Engineer: The target is a STAS/SEC14 domain-containing protein from Cytophagales: MIENSTIQLQYRPDLHVLVARWTAQSASDAIEAGYQALEQATQQYQAHRLLVDVRRRPVPTPEQAHWIAHVWLPQVAAACSPVRLRLAYLLSPAYEHSLQNAPSLQPSLQAVLAPNLPYDLRTFVEESAAMEWLQQG

The starting binder is a nanobody, numbered sequentially: EVQLVESGGGLVQAGESLRLSCAASGSISSANLLGWYRQPPGKQREGVAAITPGDETHYAESVKGRFAISKANAKNTVYLQMNSLRPEDTAVYYCKVRLDGQTYWGQGTQVTVSS

Modelled complex:
Amino acid sequence: MIENSTIQLQYRPDLHVLVARWTAQSASDAIEAGYQALEQATQQYQAHRLLVDVRRRPVPTPEQAHWIAHVWLPQVAAACSPVRLRLAYLLSPAYEHSLQNAPSLQPSLQAVLAPNLPYDLRTFVEESAAMEWLQQG
Amino acid sequence: EVQLVESGGGLVQAGESLRLSCAASGSISSANLLGWYRQPPGKQREGVAAITPGDETHYAESVKGRFAISKANAKNTVYLQMNSLRPEDTAVYYCKVRLDGQTYWGQGTQVTVSS
């Protein structure tokens, strides 16, 4: 177990899922560092199923959301090729509401939900549903 | 520690088939990844097909429906069946195995598809 202030990473070999949980100490300016750590762990474990628990992370700035959608996700998906990257984002209902009511974030949210992406991404409010979906592909 | 030897490459005409084999010097039954990659002339190596745990198969979009990856654990061998070959499939094909946190690559086998 690695204790860190930003993101906790645990690979579940029984499920072949990399679990990434943003901590309560997460700050907005640490979001990029957390994604870099997640990418490194994805490569270390050769994982393609990621549970990304953001319930305790602040919503990203528009610039961060753009970077996630247009730089980070395509980059990790390409590094996983030919294996298809699959991500389940675990949100609280309050977090989901905050995203939906942030007009500046809508272009990036729409980009990650577009058809024909090199990855599969879905959001969930219940972890068991997220884990079940991850194991389907 | 694991050696991988590819075979089955060669020169073929467009529309024909080839089967590549990758013989491993040890057991592959517990591998985290069994895969085929290729390097076209003048381009970077790209993923073609892989088997992940649970025997899930994955394919690059450009080869879906034409290529099939398989394995024979009893023979420590990974296969790539390549059907309906196109000139764009011309490349050196490499086998990859990831096992016990280590990544092993073969030396590659040339596939050339003439029009």
């Amino acid at each position: 177990m690695i204790e860190n202030s930003t993101i906790q990473l645990q690979y579940r070999p029984d499920l072949h899922v990399l679990v990434a949980r943003w901590t309560a100490q997460s700050a907005s300016d640490a979001i990029e560092a957390g994604y870099q750590a997640l990418e490194q762990a994805t490569q270390q474990y050769q994982a393609h199923r990621l549970l990304v628990d953001v319930r305790r992370r602040p919503v990203p700035t528009p610039e961060q959301a753009h970077w996630i959608a247009h730089v980070w996700l395509p980059q990790v998906a390409a590094a996983c090729s030919p294996v298809r990257l699959r991500l389940a984002y675990l949100l609280s209902p309050a977090y989901e509401h905050s995203l939906q009511n942030a007009p500046s974030l809508q272009p990036s949210l729409q980009a990650v939900l577009a058809p024909n992406l090199p990855y599969d991404l879905r959001t969930f409010v219940e972890e068991s549903a997220a884990m079940e979906w991850l194991q389907q592909g | 520690e694991v050696q991988l030897v590819e075979s089955g490459g060669g020169l073929v005409q467009a529309g024909e088939s080839l089967r590549l084999s990758c013989a491993a010097s040890g057991s592959i039954s517990s591998a985290n990844l069994l895969g085929w990659y290729r390097q076209p002339p003048g381009k970077q190596r790209e993923g073609v097909a892989a088997i992940t745990p649970g025997d899930e198969t994955h394919y690059a979009e450009s080869v879906k429906g034409r290529f099939a990856i398989s394995k024979a654990n009893a023979k420590n061998t990974v296969y790539l069946q390549m059907n309906s070959l196109r000139p764009e499939d011309t490349a050196v094909y490499y086998c990859k195995v990831r096992l016990d946190g280590q990544t092993y690559w073969g030396q590659g086998t040339q596939v050339t598809v003439s029009s």

Analyst: All structures and binding outcomes here are predictions, with no measurements behind them.

Engineer: What does E56→W, in the binder's CDR2, do to binding?

Analyst: Predicted binding becomes much weaker. E56 has a hydrogen bond to target H48 and a salt bridge with target R49. Tryptophan cannot keep that charge pairing, and the variant finds no reliable placement.

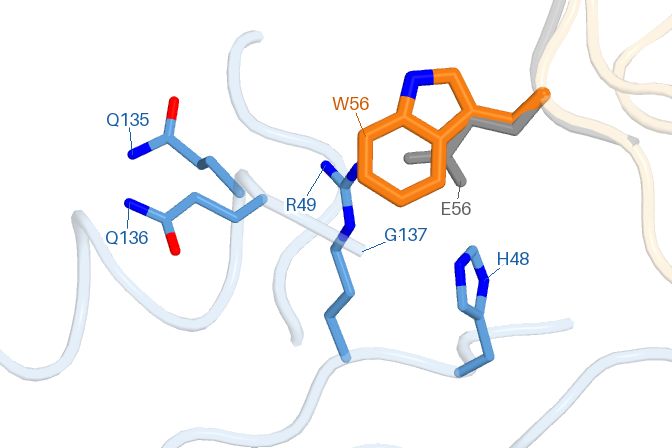
E56→W overlaid on the earlier pose, with the old side chain gray, the new one orange, and target H48, R49 and Q135–G137 blue. Only one of the repeated predictions is pictured each time, with dashes for its possible hydrogen bonds; the description keeps to bonds found in a majority of the models.

Engineer: Does T52→I + E56→W, both in CDR2, compromise binding?

Analyst: No, it's a predicted improvement and becomes the running best. I52 keeps threonine's contacts with target H48 and V83, while W56 rests against target Q136 and G137. Since W56 alone fares badly, isoleucine makes the difference, perhaps as a more hydrophobic anchor.

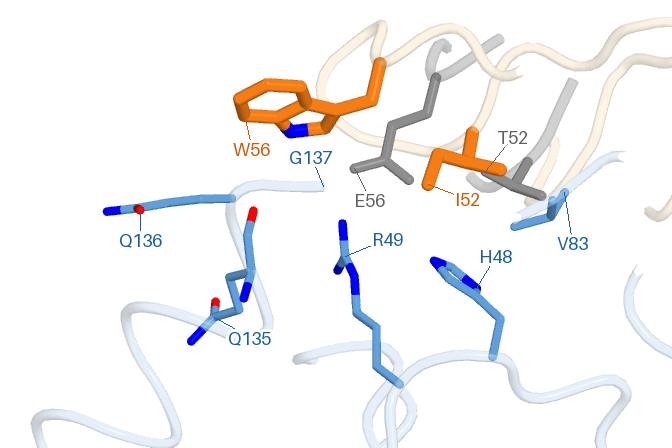
T52→I + E56→W with target H48, R49, V83 and Q135–G137.

Engineer: Does R98→Y, in CDR3, bring stronger binding?

Analyst: Yes, stronger binding is predicted, so it carries forward. Arginine lies against target Q46; the aromatic ring covers target Y45 too. Hydrogen bonds also appear from binder P53's backbone to target R49 and from binder T103 to target Q46.

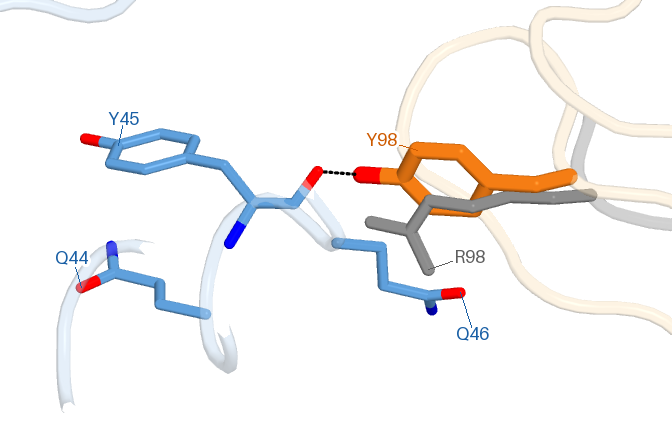
R98→Y with target Q44, Y45 and Q46.

Engineer: Does N32→F + A50→L, in CDR1 and CDR2, leave the target held more firmly?

Analyst: No, far less firmly in the model. N32 hydrogen-bonds to target H16, and A50 grazes target P82 and V83. With both enlarged, no convincing complex forms, and this round cannot apportion the blame.

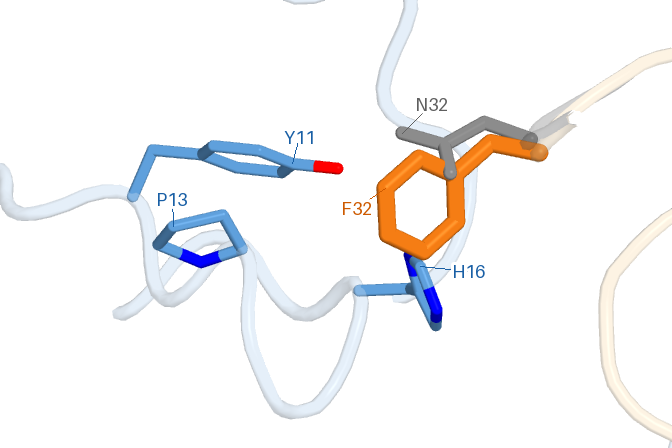
N32→F overlaid on the earlier pose, with target Y11, P13 and H16.

Engineer: Is L33→K, in CDR1, better, worse or the same?

Analyst: Much worse, by prediction. Leucine only brushes target V83, whereas lysine lies against target Q46 and hydrogen-bonds to its backbone. However, binder P53 loses its bond to target R49, suggesting that the new contact disturbs the fit elsewhere.

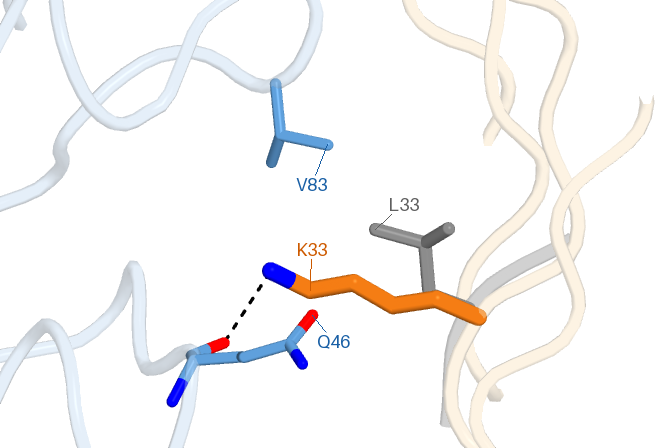
L33→K with target Q46 and V83.

Engineer: Does I52→N make the association less stable?

Analyst: Yes, predicted stability falls sharply. Isoleucine sits against target H48 and V83, while the asparagine variant has no dependable pose. A polar amide probably suits that partly hydrophobic patch poorly.

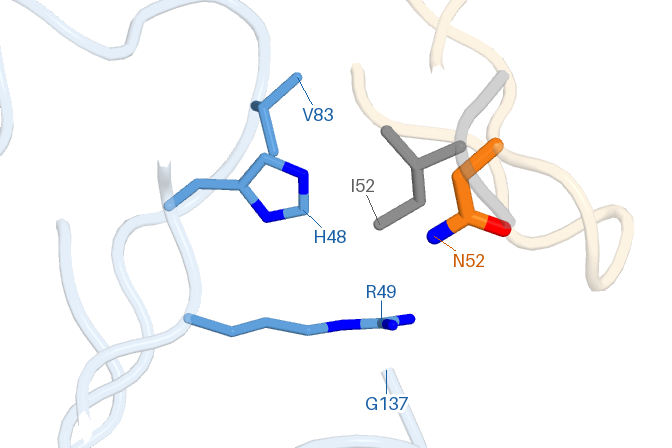
I52→N overlaid on the earlier pose, with target H48, R49, V83 and G137.

Engineer: What consequence does N32→F have alone?

Analyst: Modelled binding becomes much weaker, even without A50→L. The ring touches target H16 but cannot replace asparagine's hydrogen bond to it, and binder P53's bond to target R49 disappears.

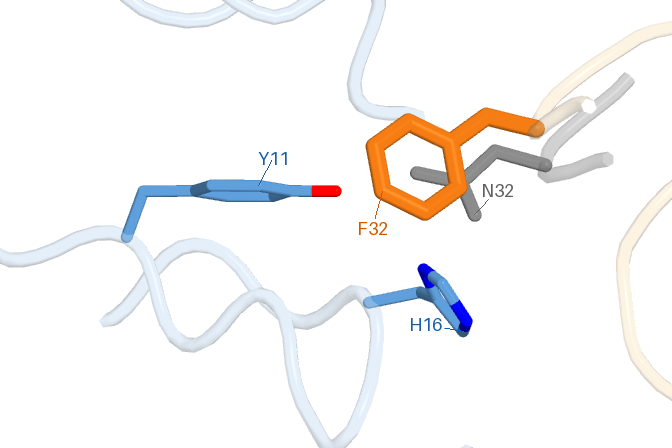
N32→F with target Y11 and H16.

Engineer: Does N32→G + Y59→K compromise binding?

Analyst: Yes, predicted binding is weaker. Glycine gives up the bond to target H16, only skimming it and target H48, and binder T103 loses its bond to target Q46. CDR2 position 59 hardly reaches target P82 either way. Neither edit is isolated here.

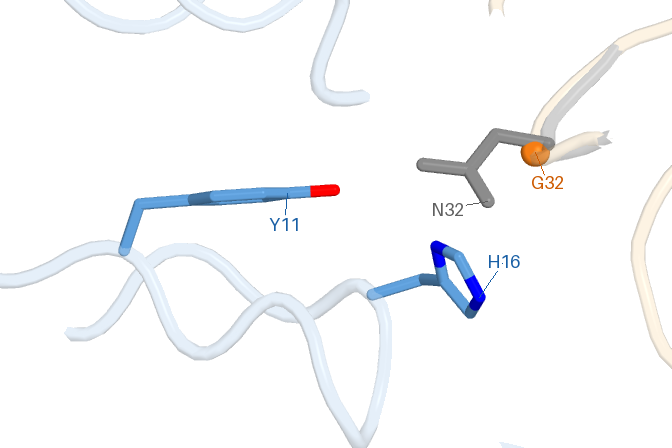
N32→G with target Y11 and H16.

Engineer: Does H58→V, in CDR2, strengthen binding?

Analyst: No, it is expected to weaken greatly. Histidine rests on target V83 and R84 and hydrogen-bonds to the R84 backbone. Valine's shorter side chain cannot make that bond, which may be why the variant cannot be placed with confidence.

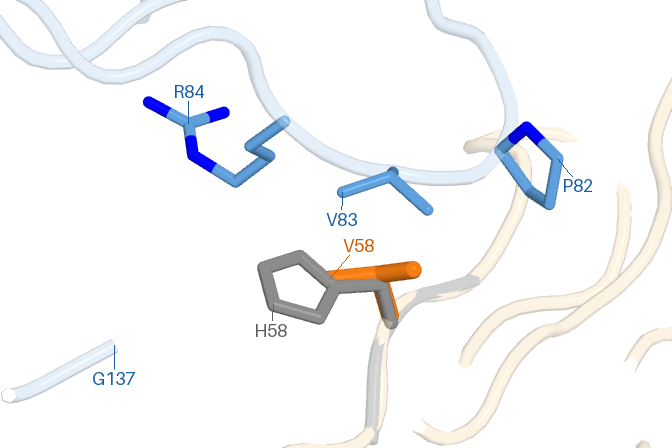
H58→V overlaid on the earlier pose, with target P82, V83, R84 and G137.

Engineer: Does N32→E leave the target bound more firmly?

Analyst: Yes, more firmly as computed, making this the running best. Glutamate keeps a hydrogen bond to target H16, packs against it, and adds a bond to target Y11. A longer polar side chain may suit this spot beside the target's strands.

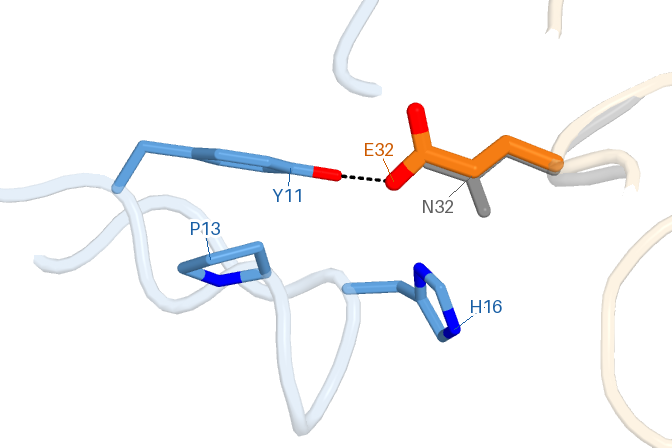
N32→E with target Y11, P13 and H16.

Engineer: Is I52→L better, worse or the same as the running best?

Analyst: Far worse in the prediction. Leucine still meets target H48 and V83, but binder E32 loses its contacts with target Y11 and H16. Moving the side chain's branch point outward may shift how the whole binder sits.

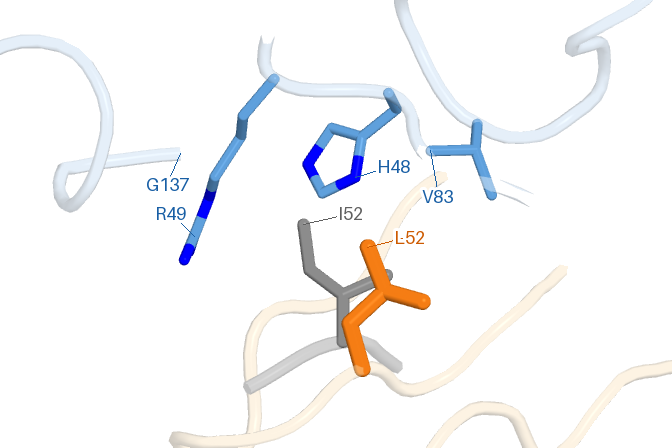
I52→L with target H48, R49, V83 and G137.

Engineer: Does K96→L, in CDR3, make the association less stable?

Analyst: Yes, the modelled association is much less stable. Lysine donates a hydrogen bond to target Q46, which leucine cannot do, and no trustworthy arrangement emerges. That polar link probably helps hold CDR3 in place.

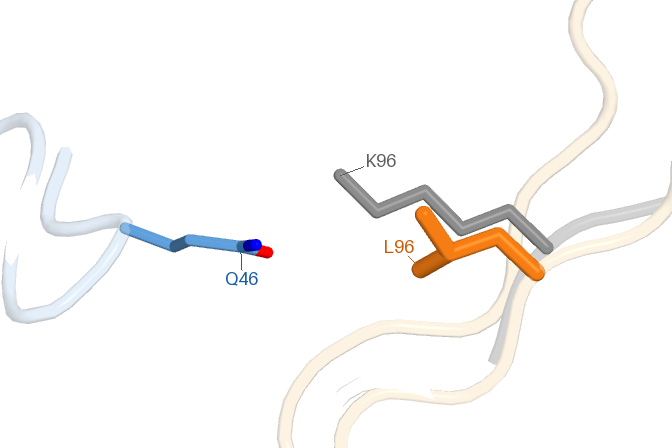
K96→L with target Q46.

Engineer: What does W56→E, restoring the starting residue, do to binding?

Analyst: Predicted binding becomes much weaker. Tryptophan lies against target Q136 and G137 and by now hydrogen-bonds to the backbone of target Q135. Glutamate regains the salt bridge with target R49 and still touches G137, but binder E32 loses its bonds to target Y11 and H16, and binder I52 leaves target H48. The better residue at 56 seems to depend on the rest of the binder.

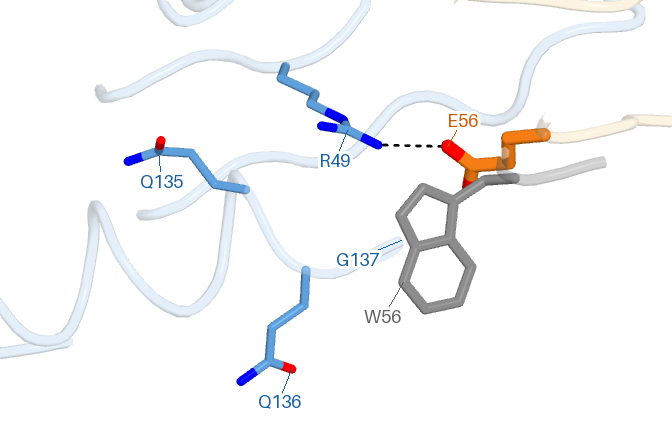
W56→E with target R49 and Q135–G137.

Engineer: Does I52→V compromise binding?

Analyst: No, it's a computed improvement and carries forward. Valine touches target H48 and V83 just as isoleucine does, so the contacts don't explain the gain. Taken with threonine, asparagine and leucine, it suggests a preference for a compact hydrophobic side chain branched close to the backbone.

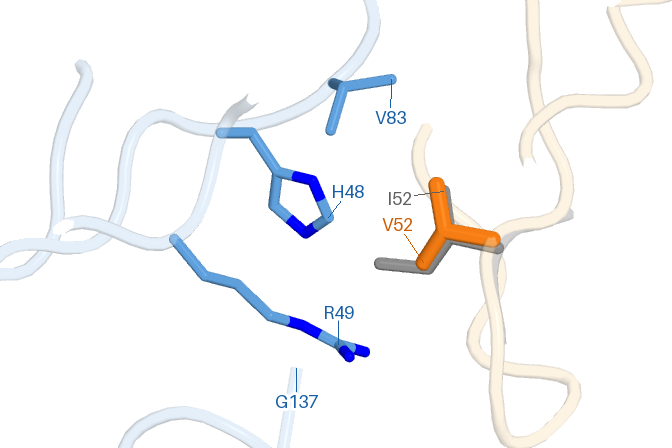
I52→V with target H48, R49, V83 and G137.

Engineer: Does E32→Q bring about stronger binding?

Analyst: No, predicted binding about matches the running best, so E32 stays. Glutamate bonds to target Y11 and leans on target H16, while glutamine only grazes H16. Apparently neither the negative charge nor the Y11 bond is essential.

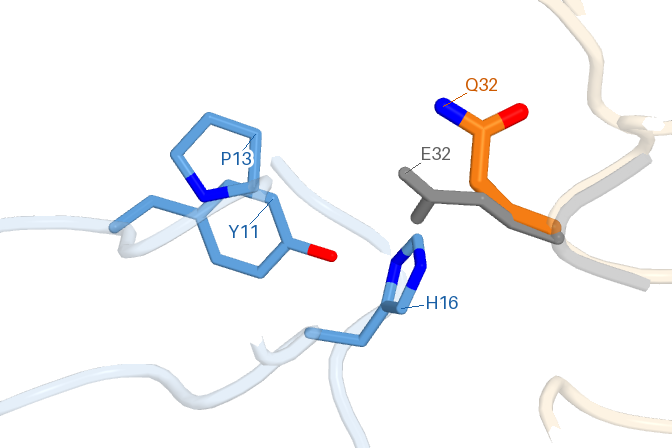
E32→Q with target Y11, P13 and H16.

Engineer: I'm curious whether E32→F holds the target more firmly.

Analyst: No, less firmly in the model. The ring settles against target P13 and H16 but drops the bond to target Y11. Since glutamine lacks that bond at no clear cost, phenylalanine's bulk or lack of polarity is the likelier problem.

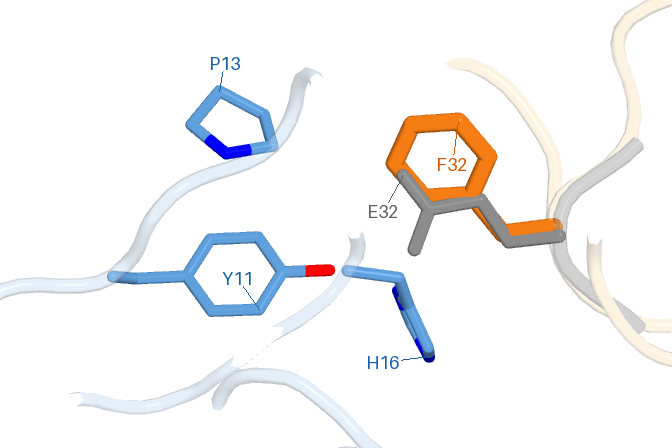
E32→F with target Y11, P13 and H16.

Engineer: How does A50→N + Y98→H compare with the running best?

Analyst: It is predicted to be far worse. Asparagine presses on target P82 and V83, which alanine scarcely reaches, while histidine keeps target Q46 but loses target Y45. Binder framework residue Y37 also comes off target P82, and the bonds from binder W56 to target Q135 and binder T103 to target Q46 vanish. Either edit, or both, could be responsible.

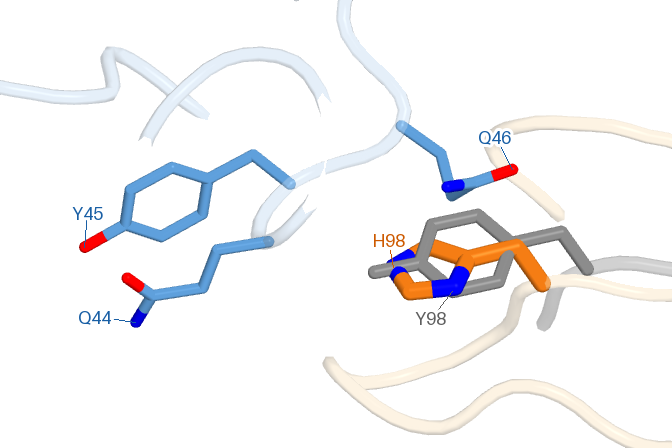
Y98→H with target Q44, Y45 and Q46.

Engineer: Does L33→W make the association less stable?

Analyst: Yes, computed stability drops. Where leucine only skims target V83, tryptophan covers target P82 and V83, but binder Y37 loses its contact with P82. The large ring may be crowding out an existing interaction.

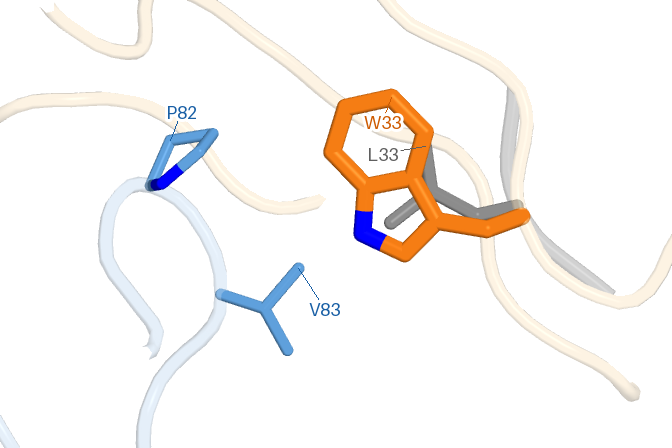
L33→W with target P82 and V83.

Engineer: Which design is best overall?

Analyst: The one carrying N32→E + T52→V + E56→W + R98→Y. It is predicted to bind far better than the start, with a confidently modelled interface: EVQLVESGGGLVQAGESLRLSCAASGSISSAELLGWYRQPPGKQREGVAAIVPGDWTHYAESVKGRFAISKANAKNTVYLQMNSLRPEDTAVYYCKVYLDGQTYWGQGTQVTVSS

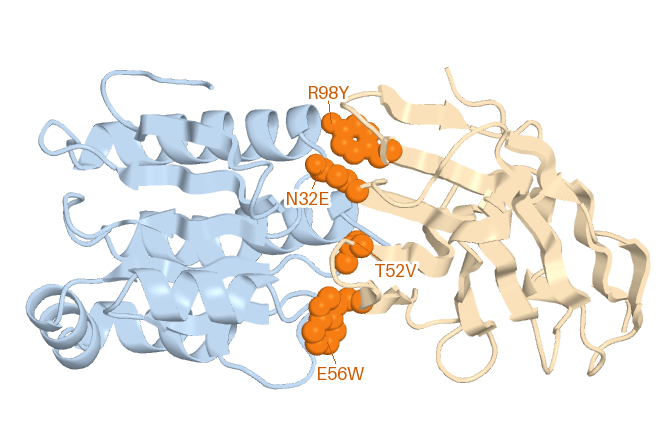
The final complex, with the target pale blue, the binder pale orange, and the side chains that differ from the start as orange spheres.

Engineer: What does this target want from a binder?

Analyst: The predictions favor a small, branched hydrophobic residue at binder position 52, valine being the best tried, against target H48 and V83. With that in place, they favor aromatic side chains around it: W56 on target Q135–G137, Y98 on target Y45 and Q46, and the unchanged Y37 on target P82. Position 32 does best with a long polar side chain, glutamate or glutamine, near target H16. The hydrogen bonds to preserve run from binder H58 to the backbone of target R84, from binder K96 and T103 to target Q46, and from binder P53's backbone to target R49.

They disfavor asparagine or leucine at 52, phenylalanine at 32, lysine or tryptophan at 33, valine at 58 and leucine at 96. Positions 52 and 56 are best judged together, since tryptophan fares badly beside the original threonine. Several edits gain a local contact while losing others, so the predictions favor additions that leave the rest of the interface seated.